# Mutating a minibinder against a PRD domain-containing protein

The target is a PRD domain-containing protein from Bacteroidota, and the sequence used here may be just one domain of it. Its partner is a helical minibinder of 91 residues.

Target sequence: MKTASVKELKDELKYKDEKELINIVLRLSRFKKENKELLTYLLFEAHHEDDYVESVKAKLDEQFLSVNTRNIYYAKKGIRKILKEAKKFIRYSGNKETEVAILIHFCKLLQDFQPYYSQSKVLRDICTRQIVLIKVRISTLHEDLQYDFEQELNMIDY

Starting binder: SEEEELAAGLALRIRDMGQAIVEELGSDEAREIKERIVALLSRLSVEQLKRAARSLRKLAELARRPGAISPEEGIRRLQEIYEWVAEKARQ

In silico complex, binder last:
């Protein structure tokens, strides 16, 4: 089964009227949950980025409190799921500053996830890998933002 | 049960956060307050344990930040957390 190229899709979409485009977008939103979430971000959250970041941070806070800690295996699984969710919310925004802010917050929560963090090299490695990614992302930001984020990163990069 | 396991996990995490706060504040008074909090955790619901954990995490973060909070203010906030826990433990 072949898909059309991006150019072919763009050319066809240009000939659709507004009603047809809305119907296509709504059908995409019903196709899978992530499409609906992305559309929601684009229509309602994109011009309130600070509020979006705070809502994602609050969601991460709650998810960490609900991790199953019966044993280290379940704790690791819960943490990986939370990271996957965080990266999904980051991808909806596409904003580099949002990525840095959310990943720093995730690392803080993970380091505070004791005693499991201290007991598990896997959890510590997860944190280390995110810190490496955060460093790379900070280096691509405007100079004005780098200083502030570097200060936040220094609090968790020891 | 799953709820009991979550409560046990939250209690352990609260004990650990409390110990971190005590180490940052460097005070026998803080240690005593922490032990009183820990002694009551088995009486709290999961939702009450989550509330206590949120409060302790915020205090631990402040205590770790140089100059953000005096030891006296840290002890006062820890005492406030204890008072809330004690109130809920009686219900």
């Amino acid at each position: 089964m072949k898909t059309a190229s991006v150019k072919e899709l763009k050319d066809e979409l240009k000939y659709k009227d507004e009603k047809e485009l809305i119907n296509i977008v709504l059908r995409l939103s019903r196709f899978k949950k992530e499409n609906k979430e992305l559309l929601t971000y684009l229509l309602f959250e994109a011009h309130h980025e600070d509020d979006y970041v705070e809502s994602v941070k609050a969601k991460l806070d709650e998810q960490f409190l609900s991790v199953n800690t019966r044993n280290i295996y379940y704790a690791k699984k819960g943490i990986r799921k939370i990271l996957k969710e965080a990266k999904k919310f980051i991808r909806y925004s596409g904003n580099k500053e949002t990525e840095v802010a959310i990943l720093i917050h995730f690392c803080k929560l993970l380091q505070d996830f004791q005693p499991y963090y201290s007991q598990s090299k896997v959890l510590r490695d997860i944190c280390t890998r995110q810190i490496v990614l955060i460093k790379v992302r900070i280096s691509t930001l405007h100079e004005d933002l780098q200083y502030d984020f570097e200060q936040e990163l220094n609090m968790i990069d020891y | 049960s799953e709820e009991e396991e979550l409560a046990a996990g939250l209690a352990l995490r609260i004990r650990d956060m409390g110990q971190a706060i005590v180490e940052e504040l460097g005070s026998d008074e803080a240690r005593e307050i922490k032990e009183r909090i820990v002694a009551l955790l088995s009486r709290l619901s999961v939702e009450q344990l989550k509330r206590a954990a949120r409060s302790l995490r915020k205090l631990a973060e402040l205590a770790r930040r140089p100059g953000a909070i005096s030891p006296e203010e840290g002890i006062r906030r820890l005492q406030e957390i204890y008072e809330w826990v004690a109130e809920k433990a009686r219900q």

The site on the target is mostly helical. One stretch runs from Asp61 through Phe64, Leu65 and Ser66 into a loop bearing Arg70. Another runs from His105 to Tyr116 and mixes charged side chains with hydrophobic ones. The binder faces this surface with its first and third helices.

All structures and outcomes described here come from computation, and none was measured in a lab. In each round, a script makes one or two mutations in the baseline, meaning the best design so far.

## Round 1: L10I

L10I is predicted to impair binding. Leu10, in the binder's first helix, rests against the target's Leu65. Isoleucine is just as greasy but branches closer to the backbone, so shape may matter here. The variant cannot be placed reliably on the target, which leaves its contacts unknown, and the starting design remains the baseline.

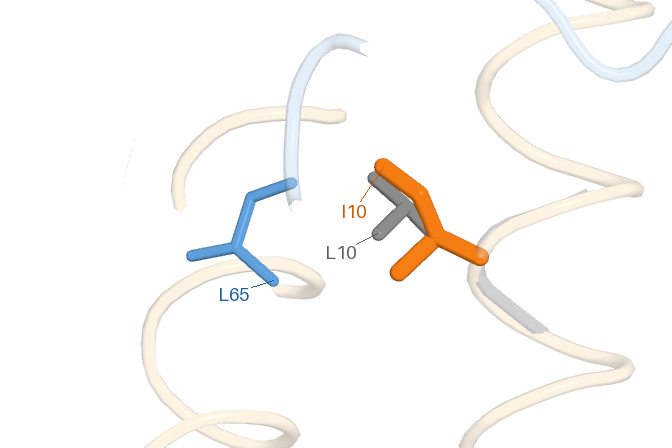
L10I overlaid on the baseline pose near target Leu65, with the old side chain in gray, the new one in orange and target residues in blue. Here and below, any dashes link polar atoms that lie close in one sampled model; a bond that most other predictions lack is treated as absent in the text.

## Round 2: R13V and R54K

With R13V and R54K, the design is expected to be a weaker binder. In the binder's first helix, Arg13 hydrogen-bonds to the backbone of target Phe64 and lies against target Phe113 and Tyr116. In its third helix, Arg54 forms a salt bridge with target Glu62 and touches target Leu65.

Lysine keeps the charge, but valine has neither arginine's reach nor its hydrogen-bonding group. Either mutation could be responsible, as no dependable complex emerges, and both are dropped.

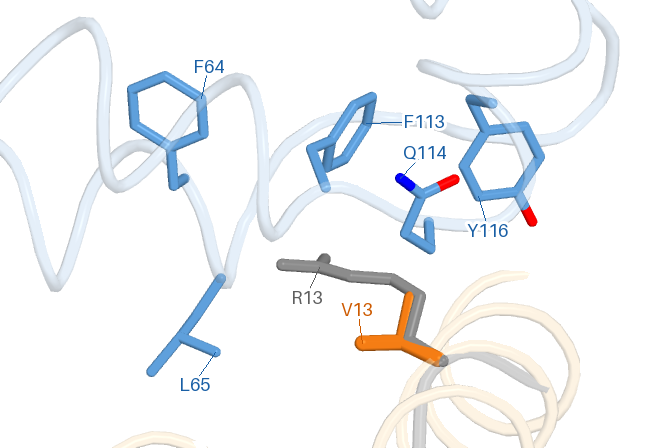
R13V overlaid on the baseline pose, with target Phe64, Leu65, Phe113, Gln114 and Tyr116.

## Round 3: L10Y

The modelled interface deteriorates with L10Y. A large ring with a polar tip replaces the leucine that meets target Leu65, and the binder's placement becomes uncertain. Together with the isoleucine result, this suggests a spot suited to leucine's particular shape. The binder keeps Leu10.

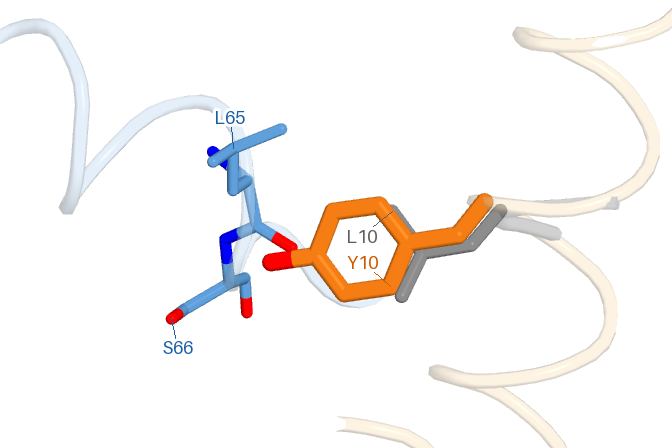
L10Y superimposed on the baseline pose beside target Leu65 and Ser66.

## Round 4: E5W and R57N

The pairing of E5W and R57N is predicted to be harmful. Glu5, early in the binder's first helix, lies against target Arg70, while Arg57 in its third helix leans on target Leu109. Tryptophan removes a negative charge beside a positive one, and asparagine may be too short to reach the leucine. Without a trustworthy model of the bound variant, these remain guesses. Neither mutation is kept.

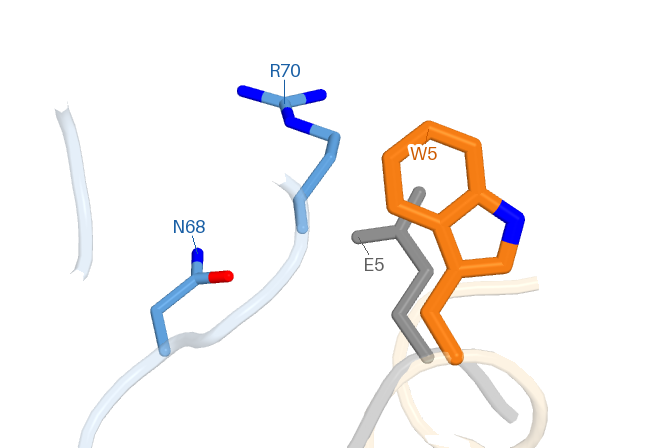
E5W overlaid on the baseline pose, with target Asn68 and Arg70.

## Round 5: P66F

P66F is expected to weaken binding, so proline stays. The binder's Pro66 sits in the loop after the third helix and has no consistent partner on the target. The variant's position is unresolved, and the contacts do not explain the result. Proline restricts the backbone, which might help this loop hold its shape.

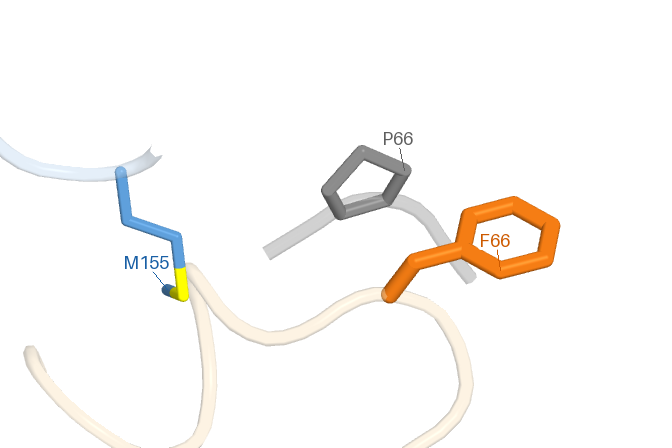
P66F shown with target Met155.

## Round 6: L6F and A53I

Together, L6F and A53I are predicted to impair binding. Leu6, in the binder's first helix, sits against target Ser66, and Ala53, in its third, only grazes target Leu65. Both mutations add hydrophobic bulk, yet the variant finds no convincing fit. Their effects cannot be separated, and both are discarded.

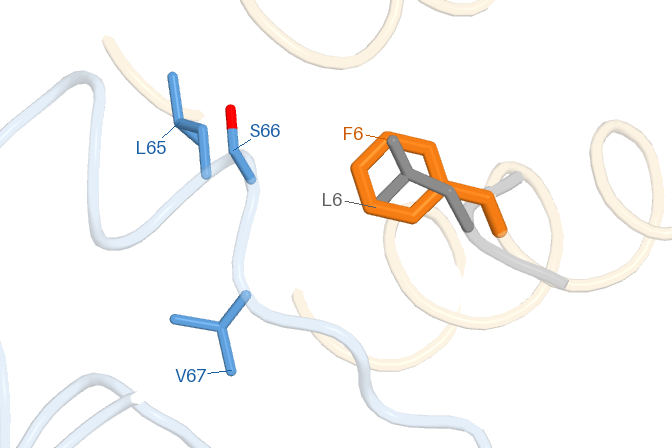
L6F with target Leu65, Ser66 and Val67.

## Round 7: L6E

L6E is predicted to be harmful. It exchanges the leucine beside target Ser66 for a charged side chain, which is costly to shield from water unless it finds a suitable partner. That could explain the outcome, although the new contacts cannot be established. The baseline keeps Leu6.

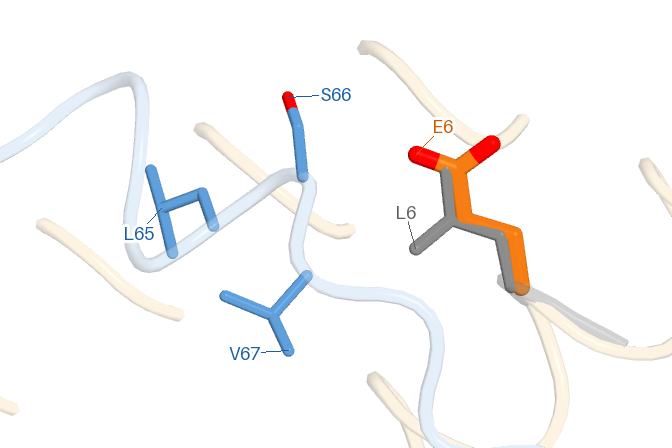
L6E superimposed on the baseline pose near target Leu65, Ser66 and Val67.

## Round 8: L6F and R65S

Combining L6F with R65S makes the modelled interface deteriorate. Arg65, in the binder's loop, lies close to the similarly charged Lys108 of the target, so serine might have eased some repulsion. Even so, no reliable bound arrangement appears.

Both designs carrying Phe6 have fared worse, which hints that the ring fits poorly beside target Ser66, though L6F has not been tested alone. The baseline is unchanged.

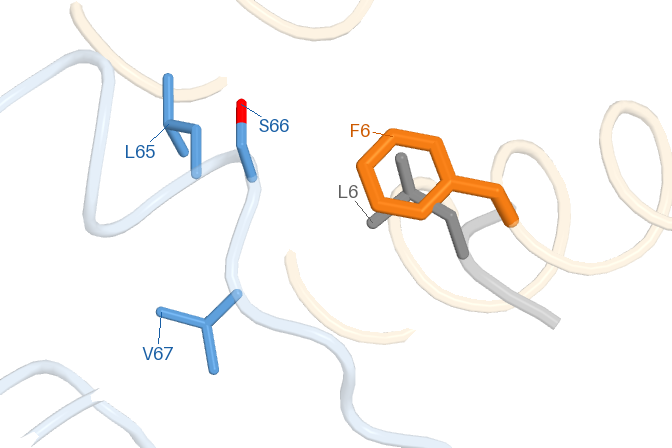
L6F beside target Leu65, Ser66 and Val67.

## Round 9: R64N

The R64N variant is expected to be a weaker binder. Arg64, at the end of the binder's third helix, forms a salt bridge with target Asp112. Asparagine is shorter and neutral, so the loss of that pairing is the likely cause, though the variant's docking is uncertain. Arginine is retained.

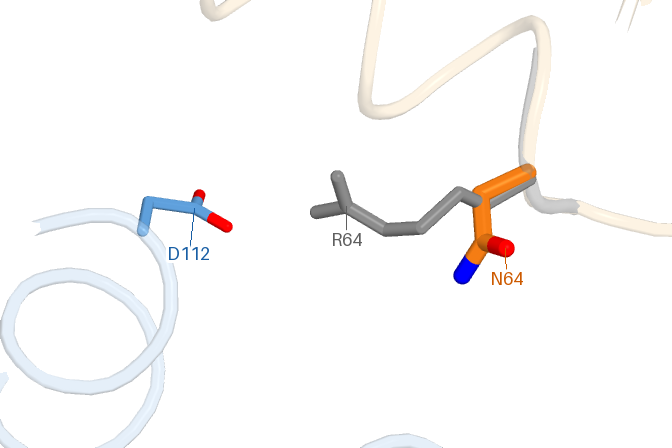
R64N overlaid on the baseline pose with target Asp112.

## Round 10: G9Y and P66I

Binding is predicted to suffer with G9Y and P66I. Gly9, in the binder's first helix, brushes target Thr69 and Tyr116, and there may be too little room there for a tyrosine. The loop also loses its proline again, which could be enough in itself. The complex is too uncertain to tell, and neither mutation goes forward.

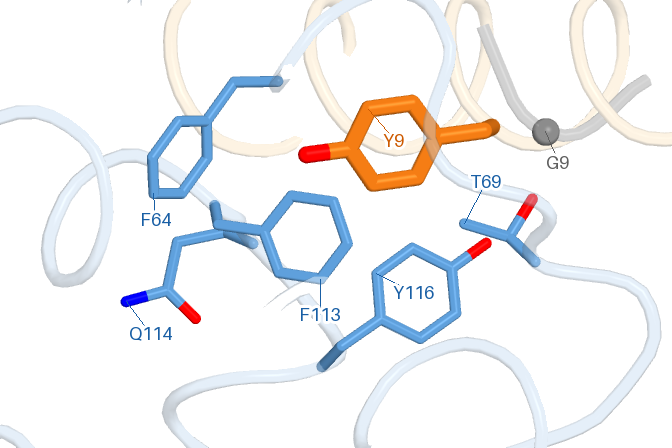
G9Y overlaid on the baseline pose among target Phe64, Thr69, Phe113, Gln114 and Tyr116.

## Round 11: L12E and E61Y

L12E plus E61Y is predicted to be harmful. Leu12, in the binder's first helix, lies against target Pro115, a nonpolar ring that probably makes a poor partner for glutamate. Glu61, in the binder's third helix, lightly contacts target Lys108, and tyrosine gives up that charge match. With no well-defined placement for the variant, either explanation could hold, and the pair is set aside.

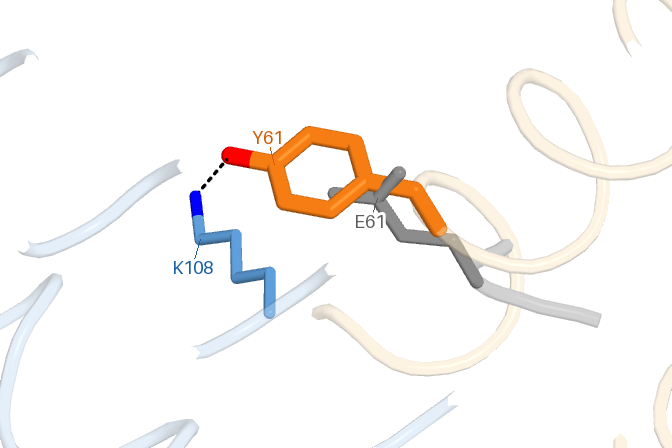
E61Y shown with target Lys108.

## Round 12: L12Y and D16Y

L12Y and D16Y together are predicted to improve binding greatly. The positions are one turn apart on the binder's first helix, and each keeps its partner. Tyr12 takes over from leucine against target Pro115, and Tyr16 takes over from aspartate against target Gln114.

The gain plausibly comes from covering the same patch more fully. Aromatic rings often stack well on proline, and they offer glutamine a broader surface than aspartate can. The credit belongs to the pair, and both tyrosines enter the new baseline.

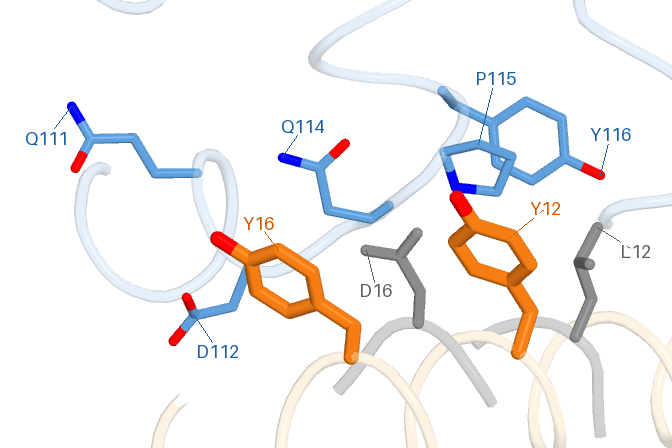
L12Y and D16Y with target Gln111, Asp112, Gln114, Pro115 and Tyr116.

## Round 13: L10R and R13H

With L10R and R13H, the modelled interface deteriorates sharply. In the baseline, binder Leu10 still meets target Leu65, while binder Arg13 hydrogen-bonds to the backbone of target Phe64 and rests on target Phe113. The mutations put a charge into the hydrophobic contact and shorten the hydrogen-bonding side chain, and either could be damaging. The variant cannot be positioned with confidence and is dropped.

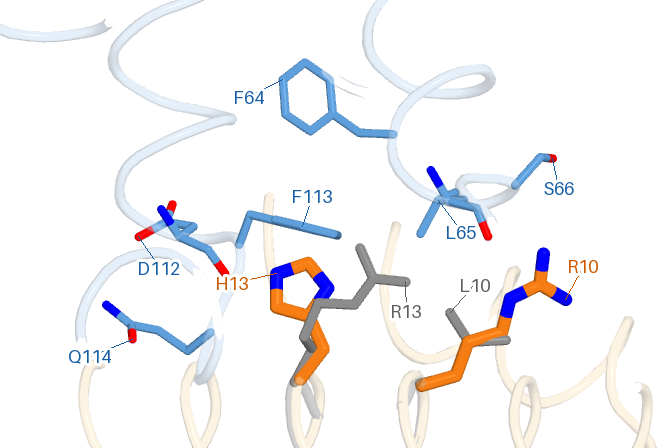
L10R and R13H overlaid on the baseline pose, with target Phe64, Leu65, Ser66, Asp112, Phe113 and Gln114.

## Round 14: E5Y and R54Y

The design with E5Y and R54Y is expected to be a much weaker binder. Tyrosine cannot reproduce the salt bridge from binder Arg54 to target Glu62, even if it could still touch target Leu65. Replacing binder Glu5 also removes the negative charge beside target Arg70. The new contacts are unknown, but lost charge pairing may contribute. Both original residues stay.

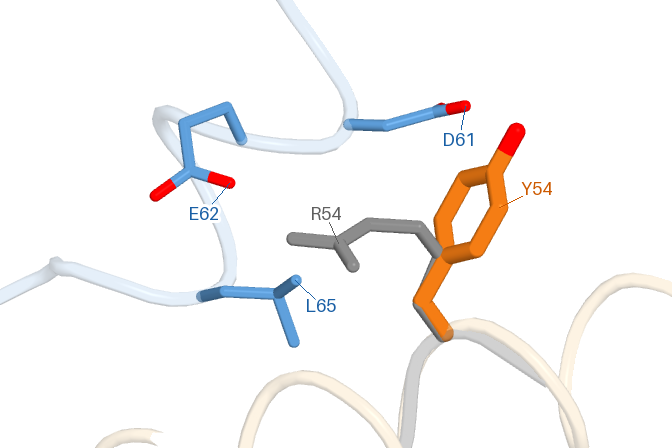
R54Y superimposed on the baseline pose near target Asp61, Glu62 and Leu65.

## Round 15: A53Y

A53Y is predicted to be very helpful. Where the binder's alanine hardly reached target Leu65, tyrosine settles against it and also hydrogen-bonds to the backbone of target Asp112, linking the two stretches of the site. Farther away, binder Pro66 gains a contact with target Met155.

A long ring ending in a hydroxyl seems to suit this gap. The isoleucine tried in round 6 could not have made that hydrogen bond, although L6F clouds the comparison. Tyr53 joins the baseline.

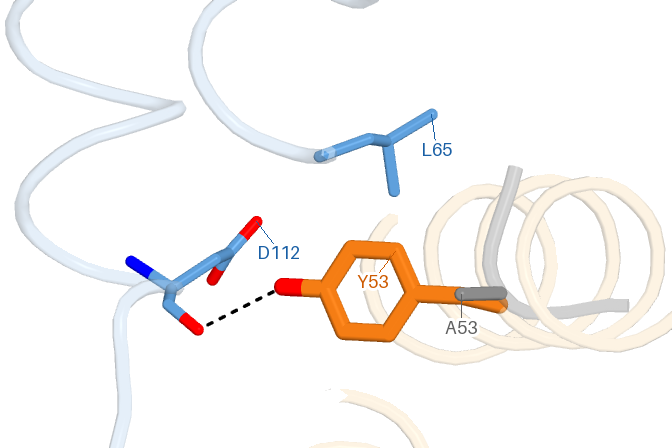
A53Y with target Leu65 and Asp112.

## Round 16: R64H and R65K

R64H with R65K is predicted to impair binding. In this baseline, binder Arg64 forms a salt bridge with target Asp112, and binder Arg65 forms one with target Glu152 despite lying near target Lys108. Neither replacement holds a lasting contact, perhaps because histidine is short and mostly neutral, while lysine lacks arginine's broad charged tip.

The effects spread. The binder's Met17 and Arg57 lose touch with target Asp112 and Leu109, respectively. Binder Glu61 loses its salt bridge to target Lys108 and ends up near the negative charge of target Asp112. Binder Glu5 gains packing and a salt bridge with target Arg70, apparently too little to compensate, and both arginines are kept.

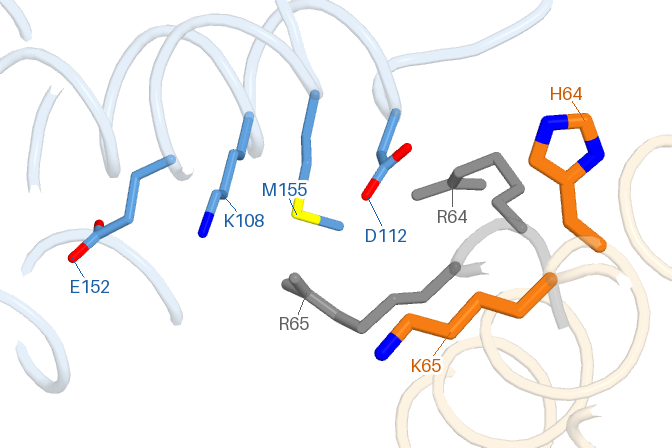
R64H and R65K with target Lys108, Asp112, Glu152 and Met155.

## The final design: L12Y, D16Y and A53Y

The best design carries L12Y, D16Y and A53Y. It is expected to be a far stronger binder than the starting design, and its interface is modelled with confidence.

Final binder: SEEEELAAGLAYRIRYMGQAIVEELGSDEAREIKERIVALLSRLSVEQLKRAYRSLRKLAELARRPGAISPEEGIRRLQEIYEWVAEKARQ

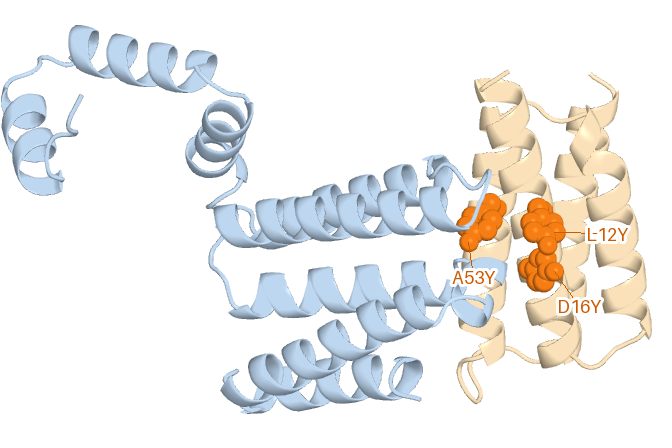
The whole final complex, with the target in pale blue, the binder in pale orange and the side chains that differ from the start as orange spheres.

## What this target wants from a binder

The predictions favor tyrosine at specific places. At binder positions 12 and 16, a pair of rings covers the target's Gln114, Pro115 and Tyr116. At position 53, tyrosine combines packing against target Leu65 with a hydrogen bond to the backbone of target Asp112, the only gain traced to a single mutation.

Around those rings, the models prefer leucine at binder positions 6 and 10, facing target Ser66 and Leu65. They also favor long, positively charged side chains. Binder Arg13 reaches the backbone of target Phe64, while binder Arg54, Arg64 and Arg65 pair with target Glu62, Asp112 and Glu152, respectively. Of these arginines, only Arg64 was tested alone.

The predictions argue against putting charges into the hydrophobic contacts, shortening the arginines or replacing the binder's Pro66. They also discourage adding rings indiscriminately, since designs with new aromatic residues at binder positions 5, 6, 9, 10, 54, 61 and 66 all fared worse, often alongside another mutation. Extra bulk looks most promising where it extends an existing contact and leaves the leucine packing and salt bridges intact.